Student: The target is a bacterial zinc-specific metallo-regulatory protein. Its sequence is: MERSTRQRQAIRDTLREADRPLSPGEILEHARQQVPGLGIATVYRTINALVEEGSVVVVDLPGEAARYEMAGKQHHHHFHCTSCGKVFELMACPGDLSWLAPPGFRAERHEIVLYGSCPDCPGA

The starting minibinder is: MKKFPINAVLIKLTFKNGDQKFEATALIPYDEDVDDDAIYLIIEGDDGDVSFTDRRPDRDFWRTMREMADEAVKREKRKKR

Modelled complex:
């Protein structure tokens, strides 16, 4: 009971503090600062449970391994660095993108994923 | 300092016309050497209809995408410090 609660809290804290979607490996690395014995299998089980209860959401990137972030965040988008694999939150919004809508339609909701290389990567 | 390169943008949209709602996905590769970037949106209807639009991103759109990505990286760096 207390052990699983500490593990779950460490994973939640990691995701809350990251301010971007994380891979299971990234979650493990950071959560081990609070729970040094934390294993990757526990991370997967805990993430799956948090997704089922709706407190964590999956960031599904076509052709890429999933990333995870806290649920309930304001409207945001994602930037995927194809060089290092990190996914960043895009809090800015380019507007409603209505110019993409067919005649007679209005864009209501949109989701954007940018692909490129971040400045921290070699060769940037 | 130049902004970091963006290779593509994936856009998911929900369109509305009255009570009708449709979803579309567009993957738009960046090509700075092409004056005209045509975007083709596939809109699924009740029986799988496909619709296209010959709309293009302008230079301001791509500049905005680059700025958004740069800001996201800067924001993440601030948290690391």
């Amino acid at each position: 009971m207390e052990r699983s609660t500490r593990q779950r809290q460490a994973i939640r804290d990691t995701l809350r503090e990251a301010d971007r979607p994380l891979s299971p490996g990234e979650i493990l690395e950071h959560a081990r600062q609070q729970v040094p014995g934390l294993g990757i299998a526990t991370v997967y089980r805990t993430i799956n449970a948090l997704v089922e209860e709706g407190s964590v959401v999956v960031v599904d990137l076509p052709g890429e391994a999933a990333r995870y972030e806290m649920a309930g965040k304001q409207h945001h988008h994602h930037f995927h660095c194809t060089s290092c694999g990190k996914v960043f939150e895009l809090m800015a919004c380019p507007g409603d993108l209505s110019w993409l809508a067919p005649p007679g339609f209005r864009a209501e909701r949109h989701e954007i994923v940018l692909y490129g290389s971040c400045p921290d990567c070699p060769g940037a | 300092m130049k902004k970091f390169p963006i290779n593509a943008v994936l856009i998911k949209l929900t369109f509305k016309n009255g009570d009708q709602k449709f979803e579309a996905t567009a993957l738009i590769p960046y090509d700075e050497d092409v004056d005209d970037d045509a975007i083709y949106l596939i809109i699924e209807g009740d029986d799988g209809d496909v619709s296209f639009t010959d709309r293009r991103p302008d230079r301001d759109f791509w500049r905005t995408m680059r700025e958004m990505a740069d800001e996201a990286v800067k924001r993440e760096k601030r948290k690391k410090r």

What site does it occupy?

Tutor: The binder's first strand pairs with the target strand running from R106 to Y115. Its sheet and helix also cover a nonpolar surface that includes target F79, F88, L90, P94, W99 and L100. All structures and binding effects here come from computation, not measurement. Each step makes substitutions in the incumbent, the best binder so far.

Student: Suppose K16P were present. Would the binder become a poorer one?

Tutor: No, it is predicted to be about as good, and the starting design stays. In the binder's first strand, K16 makes a backbone hydrogen bond with target R106 and lies against E108. Proline, lacking an amide hydrogen, loses the bond but still touches E108. This end of the pairing seems forgiving.

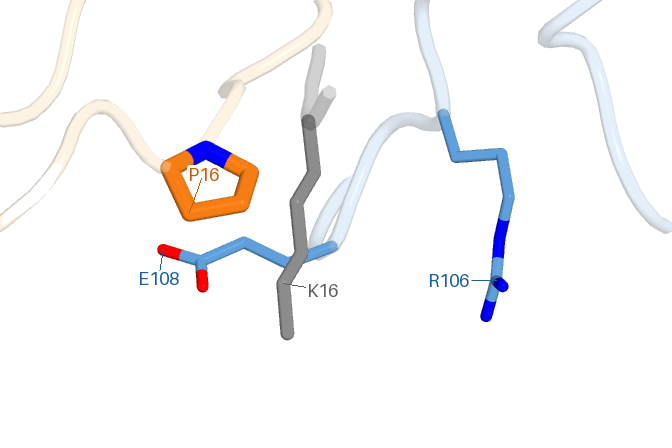
K16P near target R106 and E108, with the old side chain gray, the new one orange and target residues blue. Only one of the repeated predictions is pictured each time, with dashes for its possible hydrogen bonds; the discussion ignores those that don't recur across predictions.

Student: Would you expect S51Y to destabilise the complex?

Tutor: No, the complex is predicted to be stabilised, and this becomes the incumbent. Neither serine nor tyrosine at this fourth-strand position keeps contact with the target, so any effect is probably indirect. Binder R55, M65 and M68 gain contacts with target L100, I112 and H77 respectively, while those with G104 and between binder A72 and target L90 go. The cause is unclear.

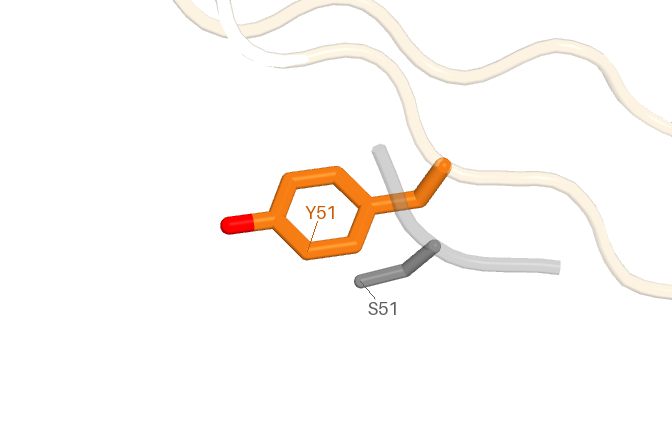
S51Y, with no target residue close enough to be drawn.

Student: Should K16I be avoided?

Tutor: Not necessarily; it is predicted to be neutral, and is not carried forward. Isoleucine keeps the backbone bond to target R106 and the contact with E108, so lysine's charge appears dispensable.

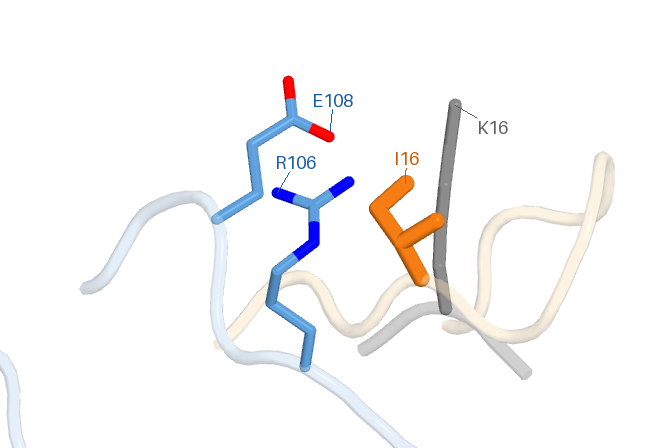
K16I beside target R106 and E108.

Student: True or false: L10K+K12E+F61L would outperform the incumbent.

Tutor: False, it is predicted to underperform, so it is dropped. In the first strand, K10 loses leucine's nonpolar contacts with target P62 and V113. K12 has a salt bridge with target E111 and a hydrogen bond to the D60 backbone; E12 loses both and puts negative charge beside E111. In the helix, L61 keeps target W99 but trades L97 for P94. Repulsion and poorer packing are plausible causes, though no substitution is isolated.

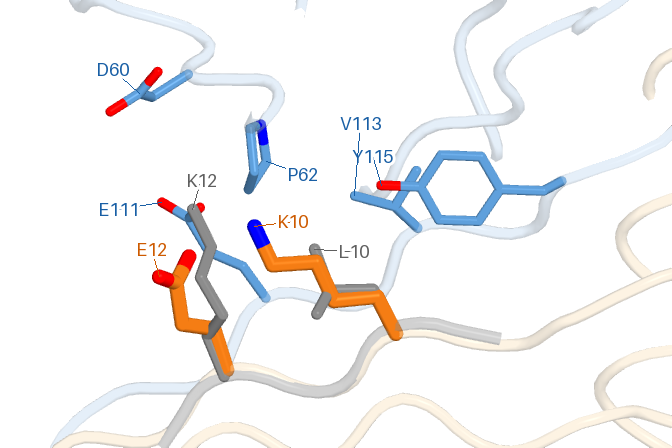
L10K and K12E with target D60, P62, E111, V113 and Y115.

Student: Should I expect K16R to boost binding?

Tutor: No, expect no change, and the incumbent stands. Arginine keeps lysine's contacts and adds a salt bridge with target E108, but also brings positive charge near target R106. The two effects may cancel.

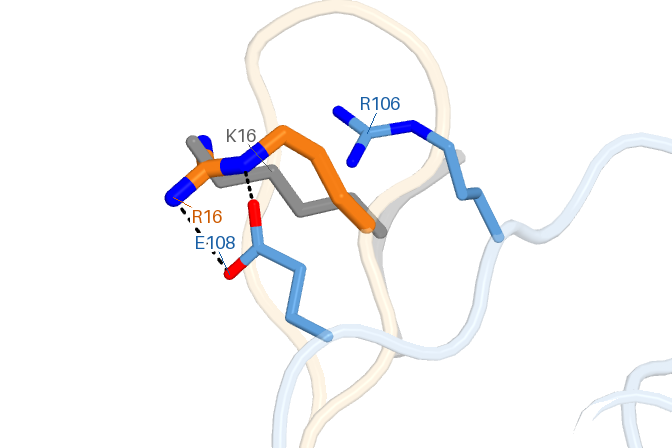
K16R with target R106 and E108.

Student: Is N7D+R55I+R75Y deleterious to binding?

Tutor: No, it is predicted to be neutral, and is left behind. D7 keeps the first strand's backbone bond with target Y115. In the fourth strand, I55 still touches target L100, but loses arginine's contact with W99 and its hydrogen bonds to the W99 and A101 backbone. In the helix, Y75 exchanges a salt bridge with target E89 for contact with M91. Binder T53 gains a bond to the target L100 backbone, so losses and gains may balance.

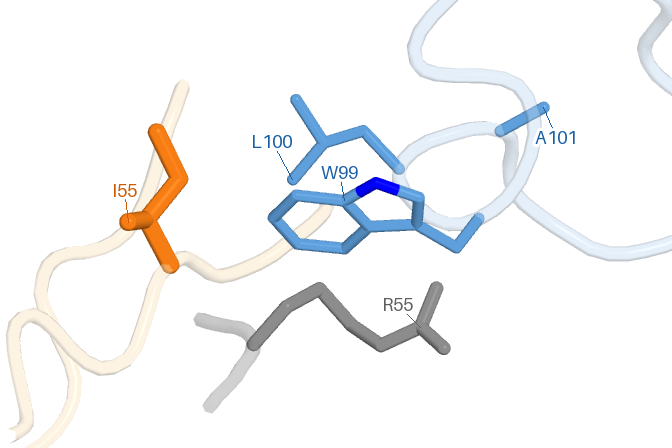
R55I with target W99, L100 and A101.

Student: Suppose I11L were present. Would that make a poorer binder?

Tutor: No, it is modelled as about equally good, so I11 stays. This first-strand side chain shifts from target L100 to I112. One nonpolar partner replaces another, which suggests that either shape fits.

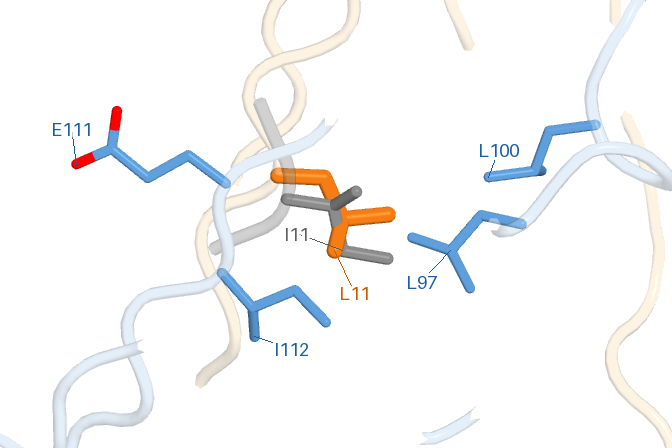
I11L among target L97, L100, E111 and I112.

Student: Would you expect P5K+K12R+F15L to destabilise the complex?

Tutor: No, it is predicted to stabilise it, and all three enter the incumbent. K5, in the loop before the first strand, keeps proline's backbone bond with target S117. R12 retains lysine's interactions, adds a salt bridge with target D60 and lies against P62. L15 keeps target A101, F105 and A107 but loses L100 and P102. Arginine's broad charged group suits a spot between acids, making it an attractive explanation, but the credit belongs to the set.

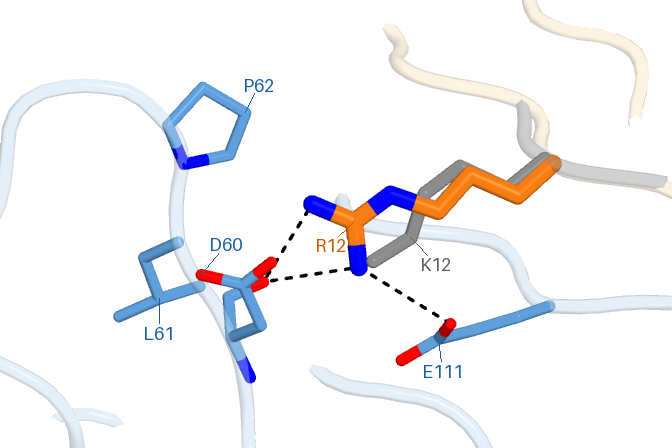
K12R with target D60, L61, P62 and E111.

Student: Should T14Q be avoided?

Tutor: Not necessarily; the prediction is neutral, and T14 stays. Both residues make the first strand's backbone bonds with target E108 and R109, and both touch R109. Glutamine adds a hydrogen bond to R109, perhaps worth little because water competes for such groups.

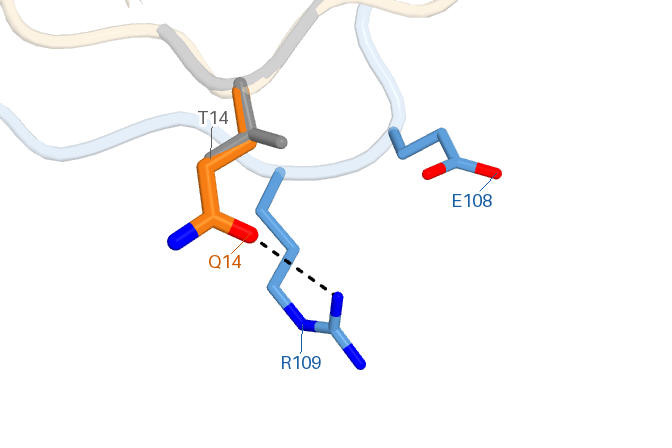
T14Q beside target E108 and R109.

Student: True or false: R75E would outperform the incumbent.

Tutor: False, the two are predicted to tie, so the incumbent remains. R75 in the binder's helix forms a salt bridge with target E89 and touches M91. Glutamate has no lasting contact with the target, which suggests that those interactions contribute little.

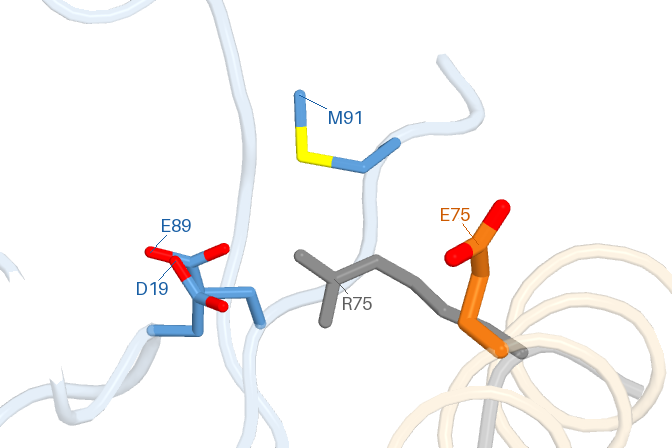
R75E with target D19, E89 and M91.

Student: Should I expect N17W to boost binding?

Tutor: No, expect no change; it is not adopted. At the end of the first strand, asparagine touches target F105, and tryptophan reaches G104 as well. Extra bulk at this edge apparently adds little.

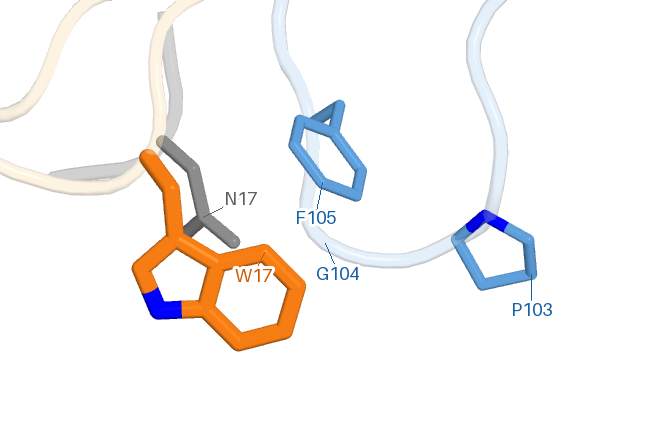
N17W near target P103, G104 and F105.

Student: Is I39A+F61A+R75E deleterious to binding?

Tutor: Yes, it is predicted to be deleterious, and is discarded. In the third strand, A39 loses isoleucine's contact with target L100. In the helix, A61 still touches target W99 but loses L97, and E75 gives up E89 and M91. Since R75E alone is computed to be neutral, suspicion falls on the alanines, which leave less nonpolar surface against the target's short helix. This step cannot separate them.

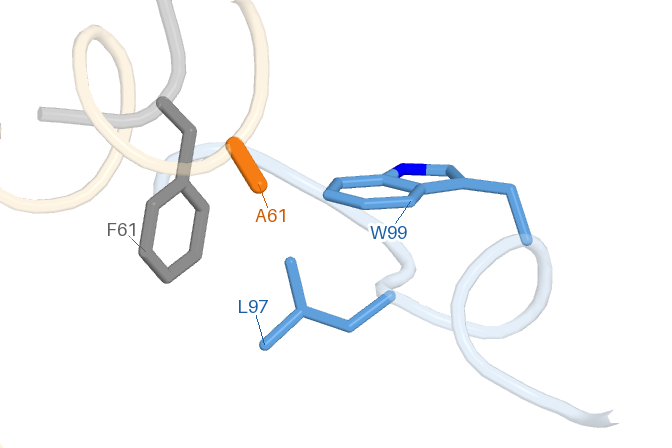
F61A with target L97 and W99.

Student: Suppose K79G were present. Would the binder be poorer?

Tutor: No, about as good in the prediction, and K79 stays. Near the end of the binder's helix, lysine forms a salt bridge with target D19 and a hydrogen bond to its backbone. Glycine only grazes D19, so that peripheral pairing seems expendable.

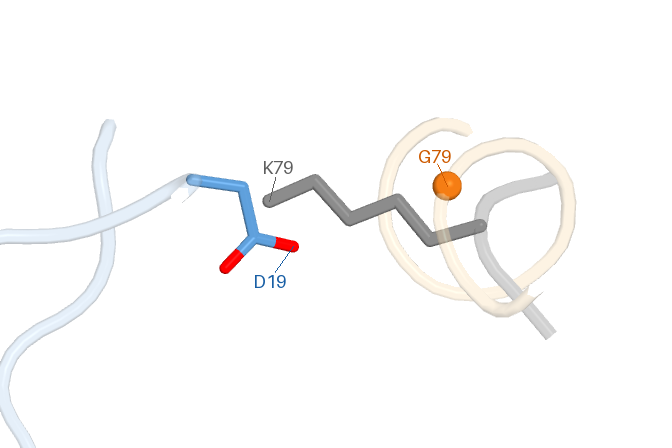
K79G near target D19.

Student: Would you expect A8K to destabilise the complex?

Tutor: No, predicted stability stays the same, as does the incumbent. Both alanine and lysine in this first-strand position bond with the backbone of target Y115 and lie against that residue. The longer side chain finds no new partner.

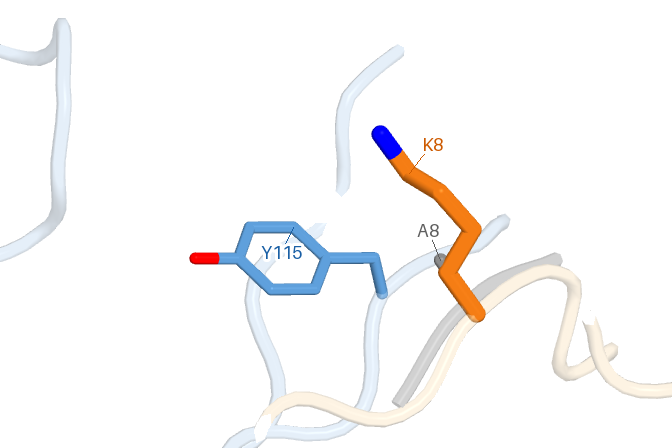
A8K beside target Y115.

Student: Should K16P be avoided in the present incumbent?

Tutor: Not necessarily; it is again predicted to be neutral and is not kept. Proline still touches target E108, but loses lysine's salt bridge with it and the backbone bond to R106. Neither looks essential.

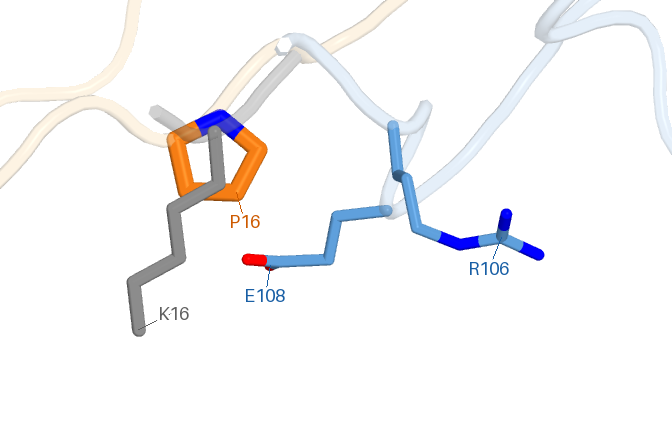
K16P with target R106 and E108.

Student: True or false: L13I would outperform the incumbent.

Tutor: False, a tie is predicted, so L13 stays. Both side chains reach from the first strand to target L97 and L100, and isoleucine exchanges H110 for A107. Keeping that nonpolar cluster covered probably matters more than the branching.

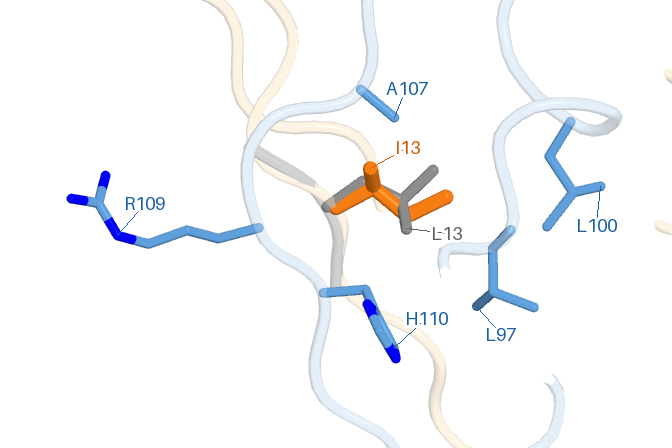
L13I among target L97, L100, A107, R109 and H110.

Student: Should I expect E76L to boost binding?

Tutor: Yes, a boost is predicted, and this becomes the incumbent. In the binder's helix, E76 lies against target F88 with its negative charge near D19. Leucine keeps the F88 contact, offers the ring a nonpolar partner and removes the likely repulsion; either may help. Binder M65 also regains target L114, while K79 loses its bond to the D19 backbone.

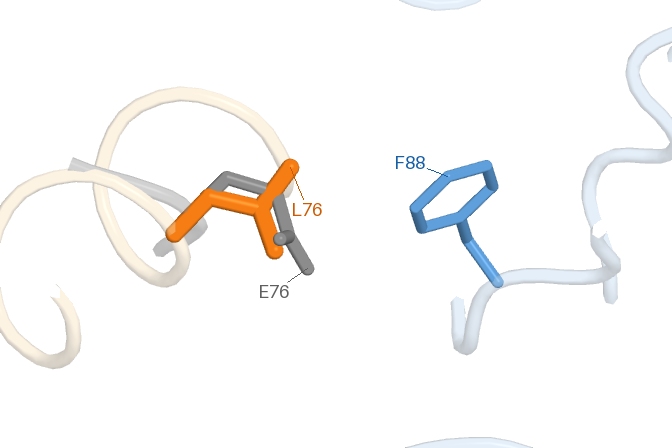
E76L against target F88.

Student: Is F61A on its own deleterious to binding?

Tutor: Yes, the prediction is deleterious, so F61 stays. Alanine still touches target W99, but with far less surface than a ring. Further along the binder's helix, M65 loses target I112 and L114, and M68 loses H77. Phenylalanine may therefore both cover W99 and seat the helix, and its removal could account for at least part of the predicted decline with I39A+F61A+R75E.

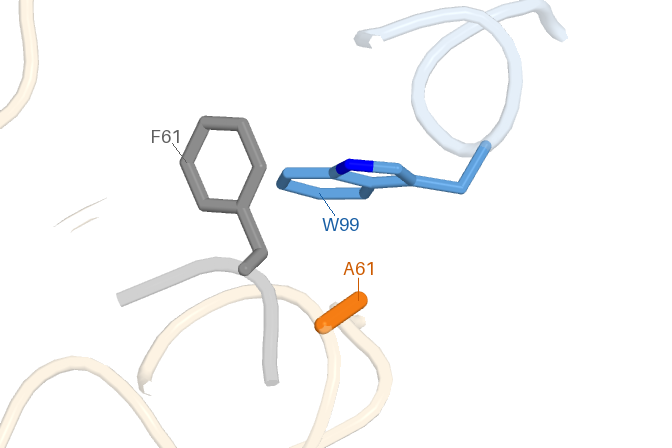
F61A beside target W99, with the old binder laid onto the new pose.

Student: Which design is best overall?

Tutor: The one carrying P5K+K12R+F15L+S51Y+E76L. It is predicted to bind far better than the start, with a confidently modelled interface. Its sequence is: MKKFKINAVLIRLTLKNGDQKFEATALIPYDEDVDDDAIYLIIEGDDGDVYFTDRRPDRDFWRTMREMADEAVKRLKRKKR

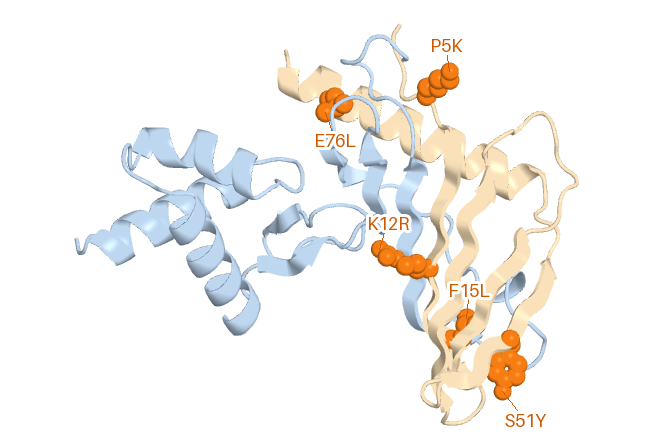
The final complex, with the target pale blue, the binder pale orange and side chains that differ from the start as orange spheres.

Student: What does this target want from a binder?

Tutor: The predictions favor a strand paired along target R106 to Y115, backed by nonpolar side chains. Binder positions 11 and 13 accept leucine or isoleucine near target L97 and L100, with I39 also against L100. In the helix, they favor phenylalanine at 61 against target W99 and leucine at 76 against F88, while M65 and M68 cover target P94 and I112. Tyrosine is preferred to serine at binder 51, for unclear reasons.

They also appear to favor a positive residue at binder 12, between target D60 and E111, and a nonpolar one at 10, though that evidence comes from combined substitutions. Binder positions 8, 14, 16, 17, 75 and 79 tolerate the changes tried, with no predicted gain from their added contacts. What the predictions discourage is shrinking F61 to alanine and, less certainly, placing an acid at binder 12 or 76, close to the target's own acids.